# Substitutions in a minibinder against an ABC transporter protein

The target was an ABC transporter ATP-binding protein from the Terrabacteria group.

Target sequence: MNIRQLSKSYGDQEVFHSFNYDFQDRSLYWIKGKNGCGKTTLLRILAGLEPYQGSVDEIKHKTMVFQEDRLVMNLTVFTNLWMVMDEPKEKAKNKIKKELKKLGLEDWMDQPVATLSGGMRRRIAIIRAFLIPYDLVLLDEPLKGFDSETKEMVYQYLLEKCHGSLTLWVNHEELDFPEDSLCLDLSSDLRLQ

Starting minibinder: NKEELRKRLKELDKEFEKAKEEFHELIKETKDDEKKEALRRYFRIEFELFFDMMRELDELLKQ

A model of the two together, with the target as the first chain:
Amino acid sequence: MNIRQLSKSYGDQEVFHSFNYDFQDRSLYWIKGKNGCGKTTLLRILAGLEPYQGSVDEIKHKTMVFQEDRLVMNLTVFTNLWMVMDEPKEKAKNKIKKELKKLGLEDWMDQPVATLSGGMRRRIAIIRAFLIPYDLVLLDEPLKGFDSETKEMVYQYLLEKCHGSLTLWVNHEELDFPEDSLCLDLSSDLRLQ
Amino acid sequence: NKEELRKRLKELDKEFEKAKEEFHELIKETKDDEKKEALRRYFRIEFELFFDMMRELDELLKQ
Repeated sequence: MNIRQLSKSYGDQEVFHSFNYDFQDRSLYWIKGKNGCGKTTLLRILAGLEPYQGSVDEIKHKTMVFQEDRLVMNLTVFTNLWMVMDEPKEKAKNKIKKELKKLGLEDWMDQPVATLSGGMRRRIAIIRAFLIPYDLVLLDEPLKGFDSETKEMVYQYLLEKCHGSLTLWVNHEELDFPEDSLCLDLSSDLRLQ
Repeated sequence: NKEELRKRLKELDKEFEKAKEEFHELIKETKDDEKKEALRRYFRIEFELFFDMMRELDELLKQ
């Protein structure tokens, strides 16, 4: 995925100016930089949620995990997950049950989302993001707010799901990323070329 | 009122399930891969509309 001459401003605040970058296919990128430097803005642009100047190679199938979970609280865990799936109900139930088990939620499929804790809701939103087809994965602080045990479980889940896909992972802290992972530091010299 | 909003949310959930069933019957009957992909794109728009409507009702129920 190639970015050419990317420019983005909010009023007089310039976030990107003539930004160019070439992402290697099927690679995990740790996106780092100071808060407010444009990490979330870059992910939102690549998700098609923000207007910009310049060009970005189009990727048809992309998924994202942002800080908000966007669940329908008065519907069940099953319905929130099945909404994004193309499978018939019984096939979807089997797949959803397998994914819920991986994140310690197997007994919650038929419960309204409103009855779940915030940490459980975030895990449901993460599962939902990976029930659609994807070639590009966009992760904005996906581990923020989890306790140590849950964070490790979710981290391993995300590594499994992102394997073989181009992944841009915004994380304030450095994680023990795979050795073949890459880093993009959004310094002002790079963003404001 | 909230009771009317809950009733409408349940109705949309049932309509959503019915729309999913119709989609799967059409996909099963369709042999051409290009036509299948066109059906997936069309129904994805419909499913997104169901999701948006159910989210709006859910937000109103929080008030």

All structures and outcomes below were computed by a prediction model rather than measured, and real binding may differ.

## 1. Position 40

The first mutant changed R to W at position 40, in binder helix 2, and predicted affinity fell. Arginine had only grazed target D86, yet with tryptophan the model could not place the binder reliably. A bulky, neutral ring may suit this acidic neighbour less well than a flexible, positive side chain.

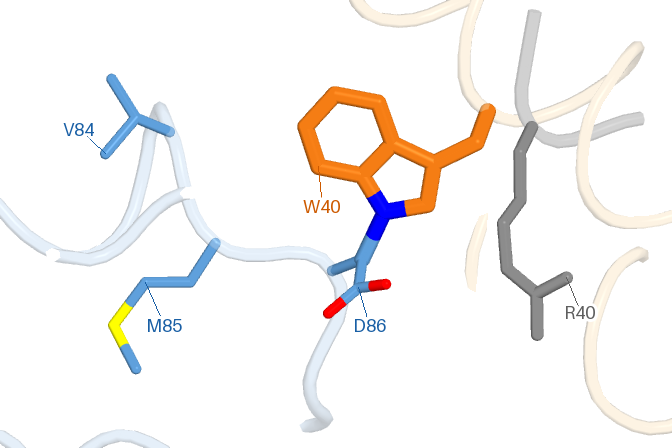
R to W at position 40 near target V84, M85 and D86, with the old side chain gray, the new one orange and target residues blue. In every panel, a dashed line is a polar contact in that particular model; the text counts only contacts that most of the models share.

## 2. Positions 24 and 47

With H to F at position 24 (helix 1) and F to Q at position 47 (helix 2), the modelled interface improved. Binder F24 lost histidine's backbone hydrogen bonds but still rested against the target's D86, E87 and P88 loop. Binder Q47 brushed target M83 and M85, where phenylalanine had made no steady contact. Neither substitution could be credited alone, and both entered the running best.

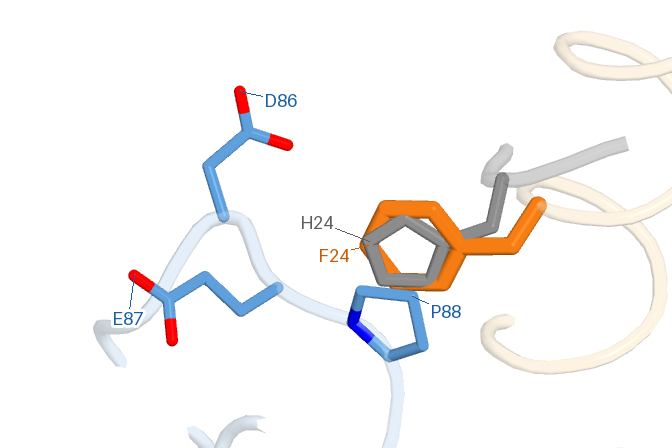
H to F at position 24 beside target D86, E87 and P88.

## 3. Positions 17, 24 and 61

Three substitutions, E to R at position 17, F to Y at position 24 and L to K at position 61, sharply lowered predicted affinity. No dependable binding mode remained. Binder E17 had formed a salt bridge with target K89, which arginine would probably repel, and binder L61 had leaned on target N74. The individual effects could not be separated.

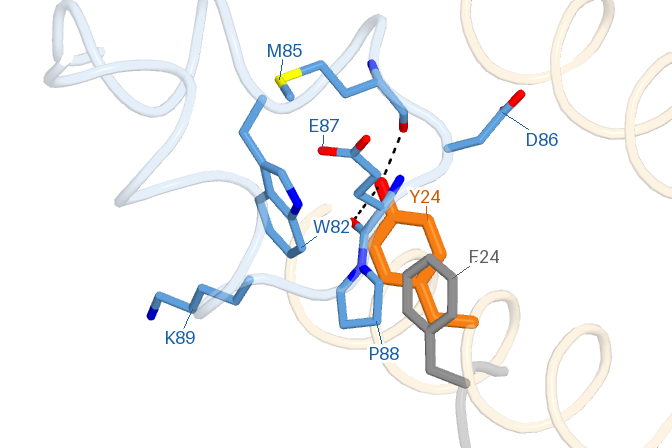
F to Y at position 24 with target W82 and the stretch from M85 to K89.

## 4. Positions 24 and 47

The modelled interface deteriorated with F to H at position 24 and Q to E at position 47. Histidine regained a hydrogen bond to the backbone of target E87, glutamate kept glutamine's faint contacts, and binder M54 lost touch with target V72. The added bond did not make up for the combined change.

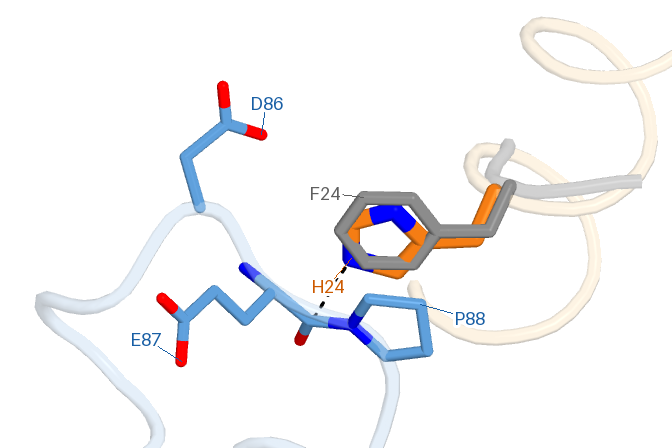
F to H at position 24 beside target D86, E87 and P88.

## 5. Position 16

Changing F to Y at position 16, in helix 1, reduced predicted affinity. The ring still lay against target M83, and its hydroxyl bonded to that residue's backbone, but binder M54 lost contact with target V72 and L75. Accommodating the hydroxyl may have disturbed the neighbouring hydrophobic packing.

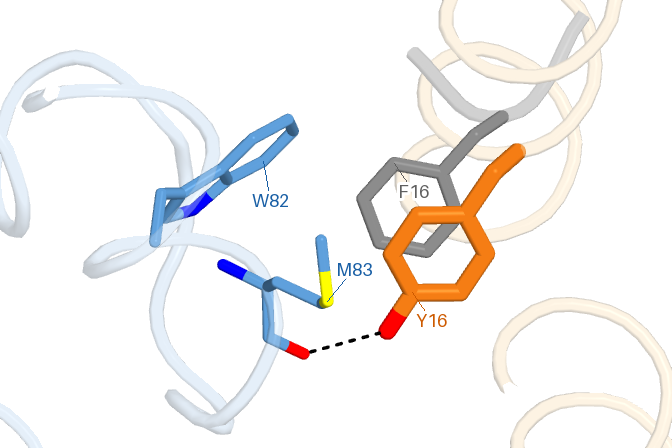
F to Y at position 16 near target W82 and M83.

## 6. Position 58

After D to V at position 58, in helix 2, the modelled interface deteriorated severely. Aspartate had sat against target V72 and M73, hydrogen bonding to the backbone of M73 and N74 and to the N74 side chain. Valine's side chain cannot form such bonds, which probably explains why the binder's placement became uncertain.

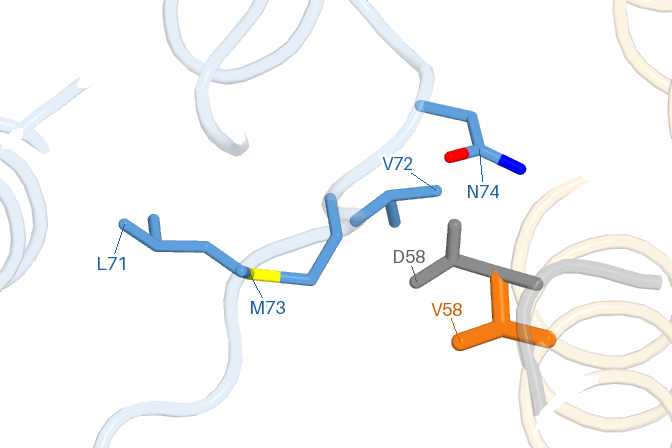
D to V at position 58 beside the target loop from L71 to N74.

## 7. Position 16

Predicted affinity fell with F to T at position 16. Threonine made no steady contact with the target, although binder K20 now touched target M83. Taken with the tyrosine mutant, this suggested that the site favours a side chain that is both large and nonpolar.

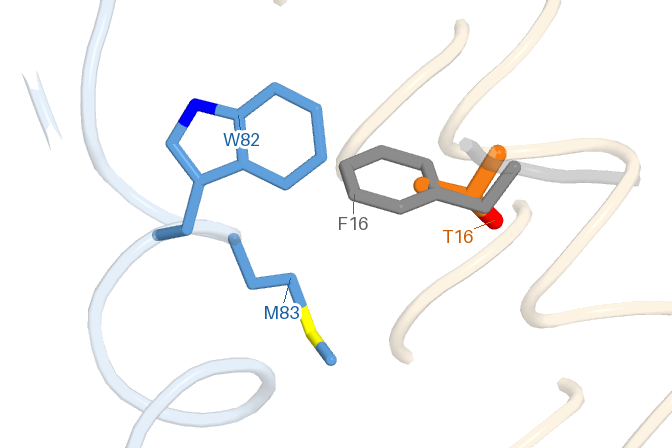
F to T at position 16 near target W82 and M83.

## 8. Positions 23, 47 and 51

This mutant combined F to N at position 23, Q to L at position 47 and F to K at position 51, and the modelled interface deteriorated. The first two substitutions removed faint contacts. Binder F51 had covered target V72 and M83, whereas lysine reached only M83, bonding to its backbone. Binder M54 also left target V72, so poorer coverage of this hydrophobic patch may have contributed.

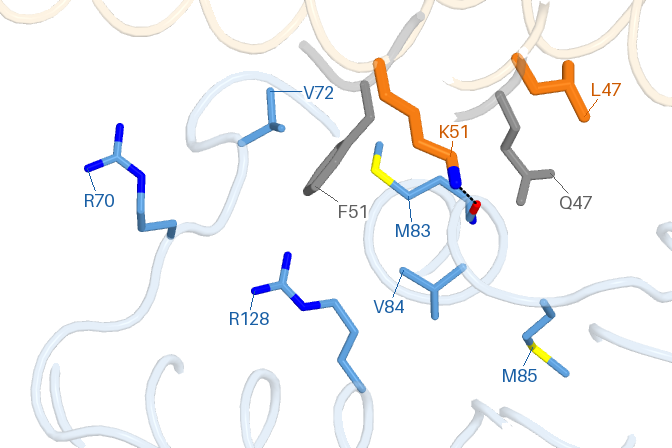
F to K at position 51 and Q to L at position 47, with target R70, V72, M83 and R128.

## 9. Positions 16, 17 and 21

Together, F to K at position 16, E to D at position 17 and E to M at position 21 caused a steep fall in predicted affinity. The model found no convincing complex. Lysine replaced the helix 1 ring against target M83 with a charge, and the shorter aspartate may have struggled to reach target K89. Binder E21 had been only a marginal contact.

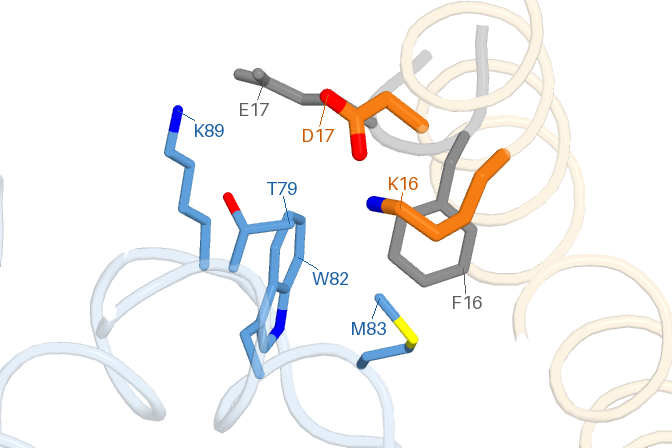
F to K at position 16 and E to D at position 17 near target W82, M83 and K89.

## 10. Positions 20, 47 and 55

Predicted affinity dropped with K to I at position 20, Q to M at position 47 and R to L at position 55. The binder's position became uncertain. Binder K20, in helix 1, had lain against target W82 and bonded to the backbone of W82 and M85. Isoleucine could not supply those bonds, a plausible cause that this mutant did not isolate.

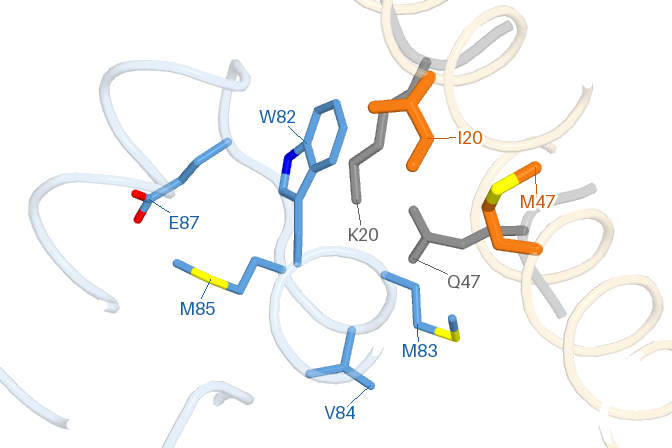
K to I at position 20 and Q to M at position 47 near target W82, M83 and M85.

## 11. Position 24

On its own, F to Y at position 24 made the modelled interface deteriorate. Tyrosine kept the ring's loop contacts and added a hydrogen bond to the backbone of target E87, so the contacts did not explain the loss. The decline was milder than in mutant 3, suggesting that the other substitutions there had added to the damage.

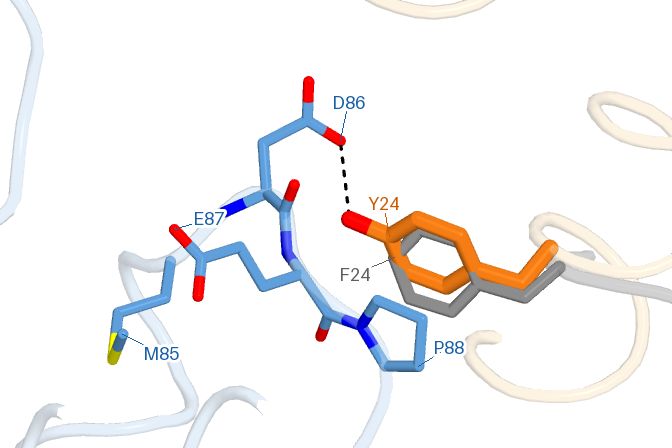
F to Y at position 24 beside target M85, D86, E87 and P88.

## 12. Positions 47, 51 and 54

With Q to D at position 47, F to E at position 51 and M to L at position 54, predicted affinity plunged. No reliable complex emerged. Binder F51 and M54 had together covered target V72, L75 and M83. Bringing acidic groups to this nonpolar surface was probably costly, although leucine's different shape may also have mattered.

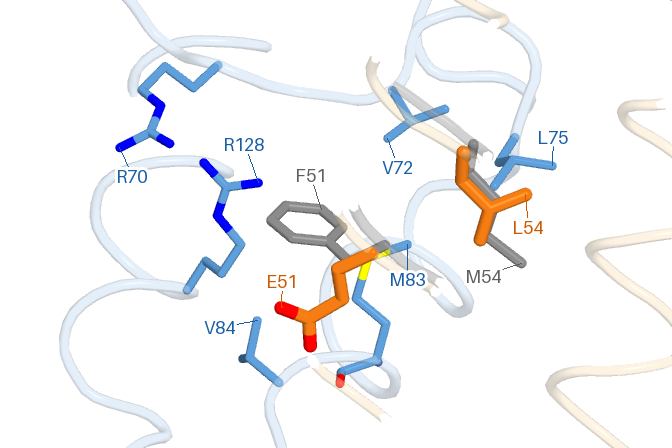
M to L at position 54 and F to E at position 51, with target V72, L75 and M83.

## 13. Position 58

The conservative substitution of D to N at position 58 greatly reduced predicted affinity. As with valine, the model could not settle on a placement. Asparagine is close to aspartate in size but exchanges an accepting oxygen for a donor group and loses the charge. The target's M73 and N74 therefore seemed to need the carboxylate itself.

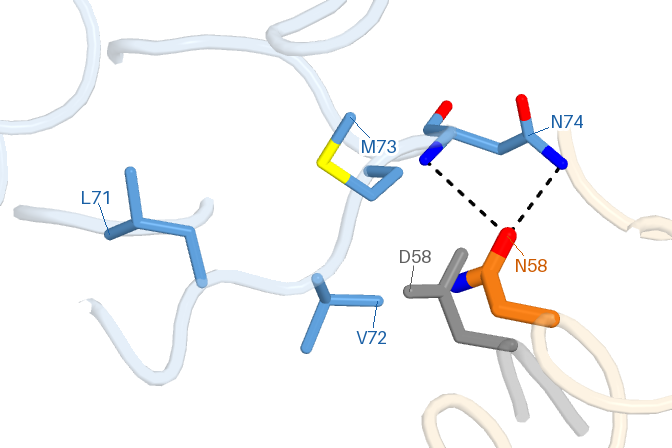
D to N at position 58 beside the target loop from L71 to N74.

## 14. Position 55

Predicted affinity rose with R to L at position 55 alone. This helix 2 arginine had held a positive charge near target R70, whereas leucine nestled against target R70 and V72, probably trading repulsion for nonpolar contact. The mutant became the running best, and the result pointed to the other substitutions as the trouble in mutant 10.

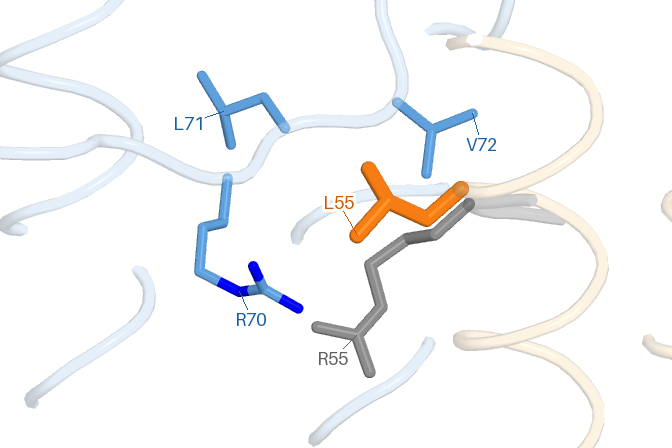
R to L at position 55 near target R70, L71 and V72.

## 15. Position 20

The modelled interface deteriorated after K to Y at position 20. Tyrosine preserved the backbone bonds to target W82 and M85 and added packing against M85, while binder Q47 gained a bond to that residue's backbone. The contacts offered no explanation, though lysine's charge or flexibility may suit these backbone carbonyls better.

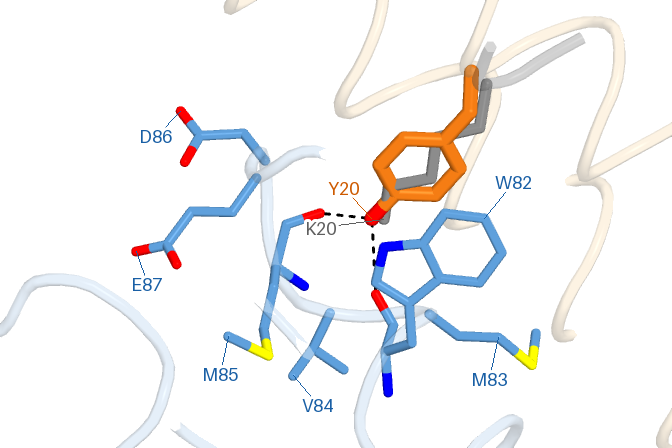
K to Y at position 20 beside the target stretch from W82 to E87.

## 16. Positions 48, 52 and 54

Combining E to Q at position 48, D to E at position 52 and M to F at position 54 raised predicted affinity. Neither of the first two positions touched the target steadily, before or after. Like methionine, binder F54 met target V72, L75 and M83, perhaps filling the space better, although its effect was not isolated. Binder K20 regained a backbone bond to target M83, and binder L55 left target R70. All three substitutions joined the running best.

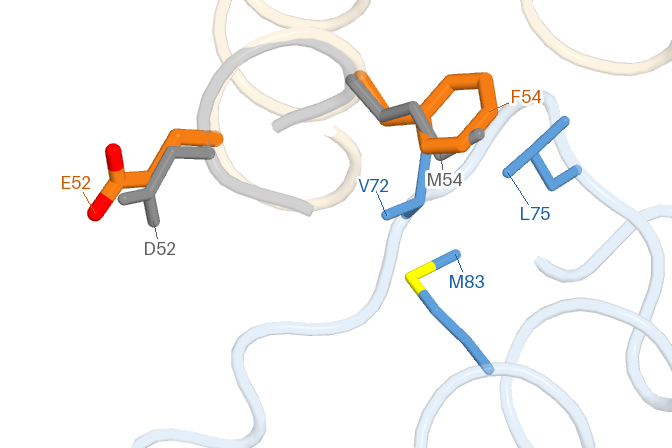
M to F at position 54 and D to E at position 52, with target V72, L75 and M83.

## 17. Position 24

Reverting F to H at position 24, now alone, lowered predicted affinity. Histidine restored backbone bonds to target D86 and E87, and the salt bridge with D86 passed from binder R40 to R44. Since histidine and tyrosine both added bonds yet trailed phenylalanine, this loop appeared to prefer a nonpolar ring.

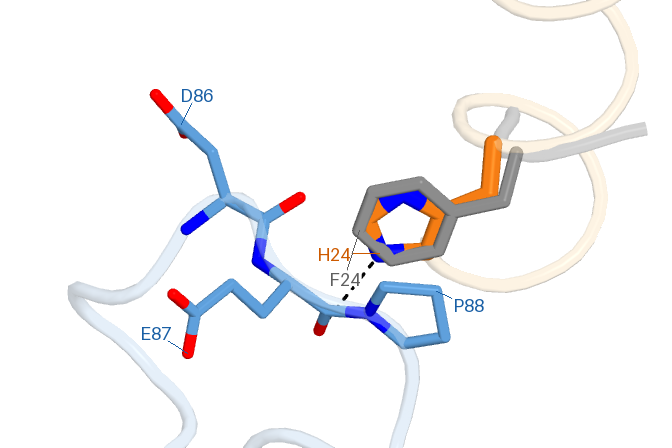
F to H at position 24 beside target D86, E87 and P88.

## 18. Position 23

With F to Y at position 23, in helix 1, the modelled interface improved. Phenylalanine had only skimmed target D86, whereas tyrosine lay against it and formed a hydrogen bond. The hydroxyl probably helped because it met a charged side chain well suited to accept that bond. The substitution was kept.

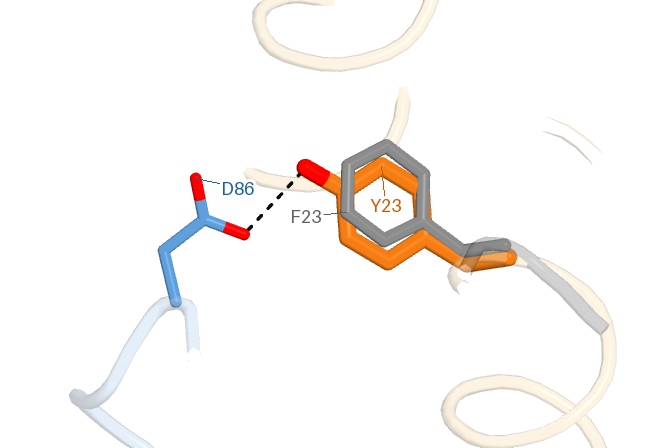
F to Y at position 23 beside target D86.

## The resulting design

Mutant 18 was the best overall, with a confidently modelled interface and predicted affinity far above that of the start. It carried Y23, F24, Q47, Q48, E52, F54 and L55 as its new residues.

Final minibinder: NKEELRKRLKELDKEFEKAKEEYFELIKETKDDEKKEALRRYFRIEQQLFFEMFLELDELLKQ

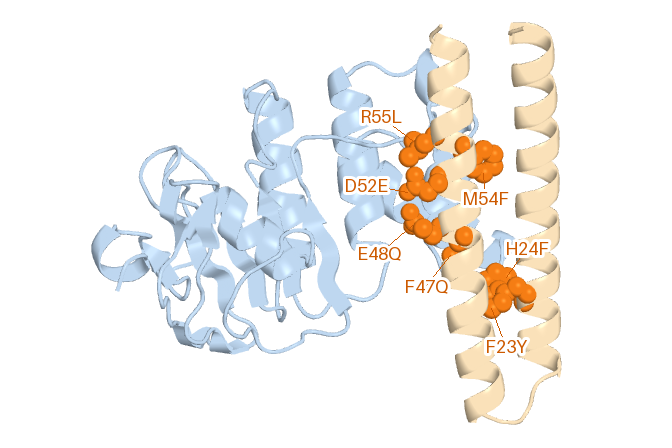
The final complex, with the target pale blue, the binder pale orange and side chains that differ from the start as orange spheres.

## What the predictions favour

The predictions favoured large nonpolar side chains over target V72, L75 and M83, supplied by binder F16, F51 and F54, with L55 at the edge. Binder D58 anchored the target's M73 and N74 loop and tolerated neither substitution tried.

Across the interface, binder K20 bonded to the target backbone at W82, M83 and M85, and binder E17 paired with target K89, although E17 was never changed alone. Target D86 suited a hydroxyl at binder position 23 and a positive charge at position 40, while the D86 to P88 loop preferred phenylalanine at binder position 24.

The predictions argued against positive charge near target R70 and against small or charged side chains over the hydrophobic patch. They also discouraged adding polar groups merely to gain backbone hydrogen bonds, since at binder positions 16 and 24 those bonds came with lower predicted affinity.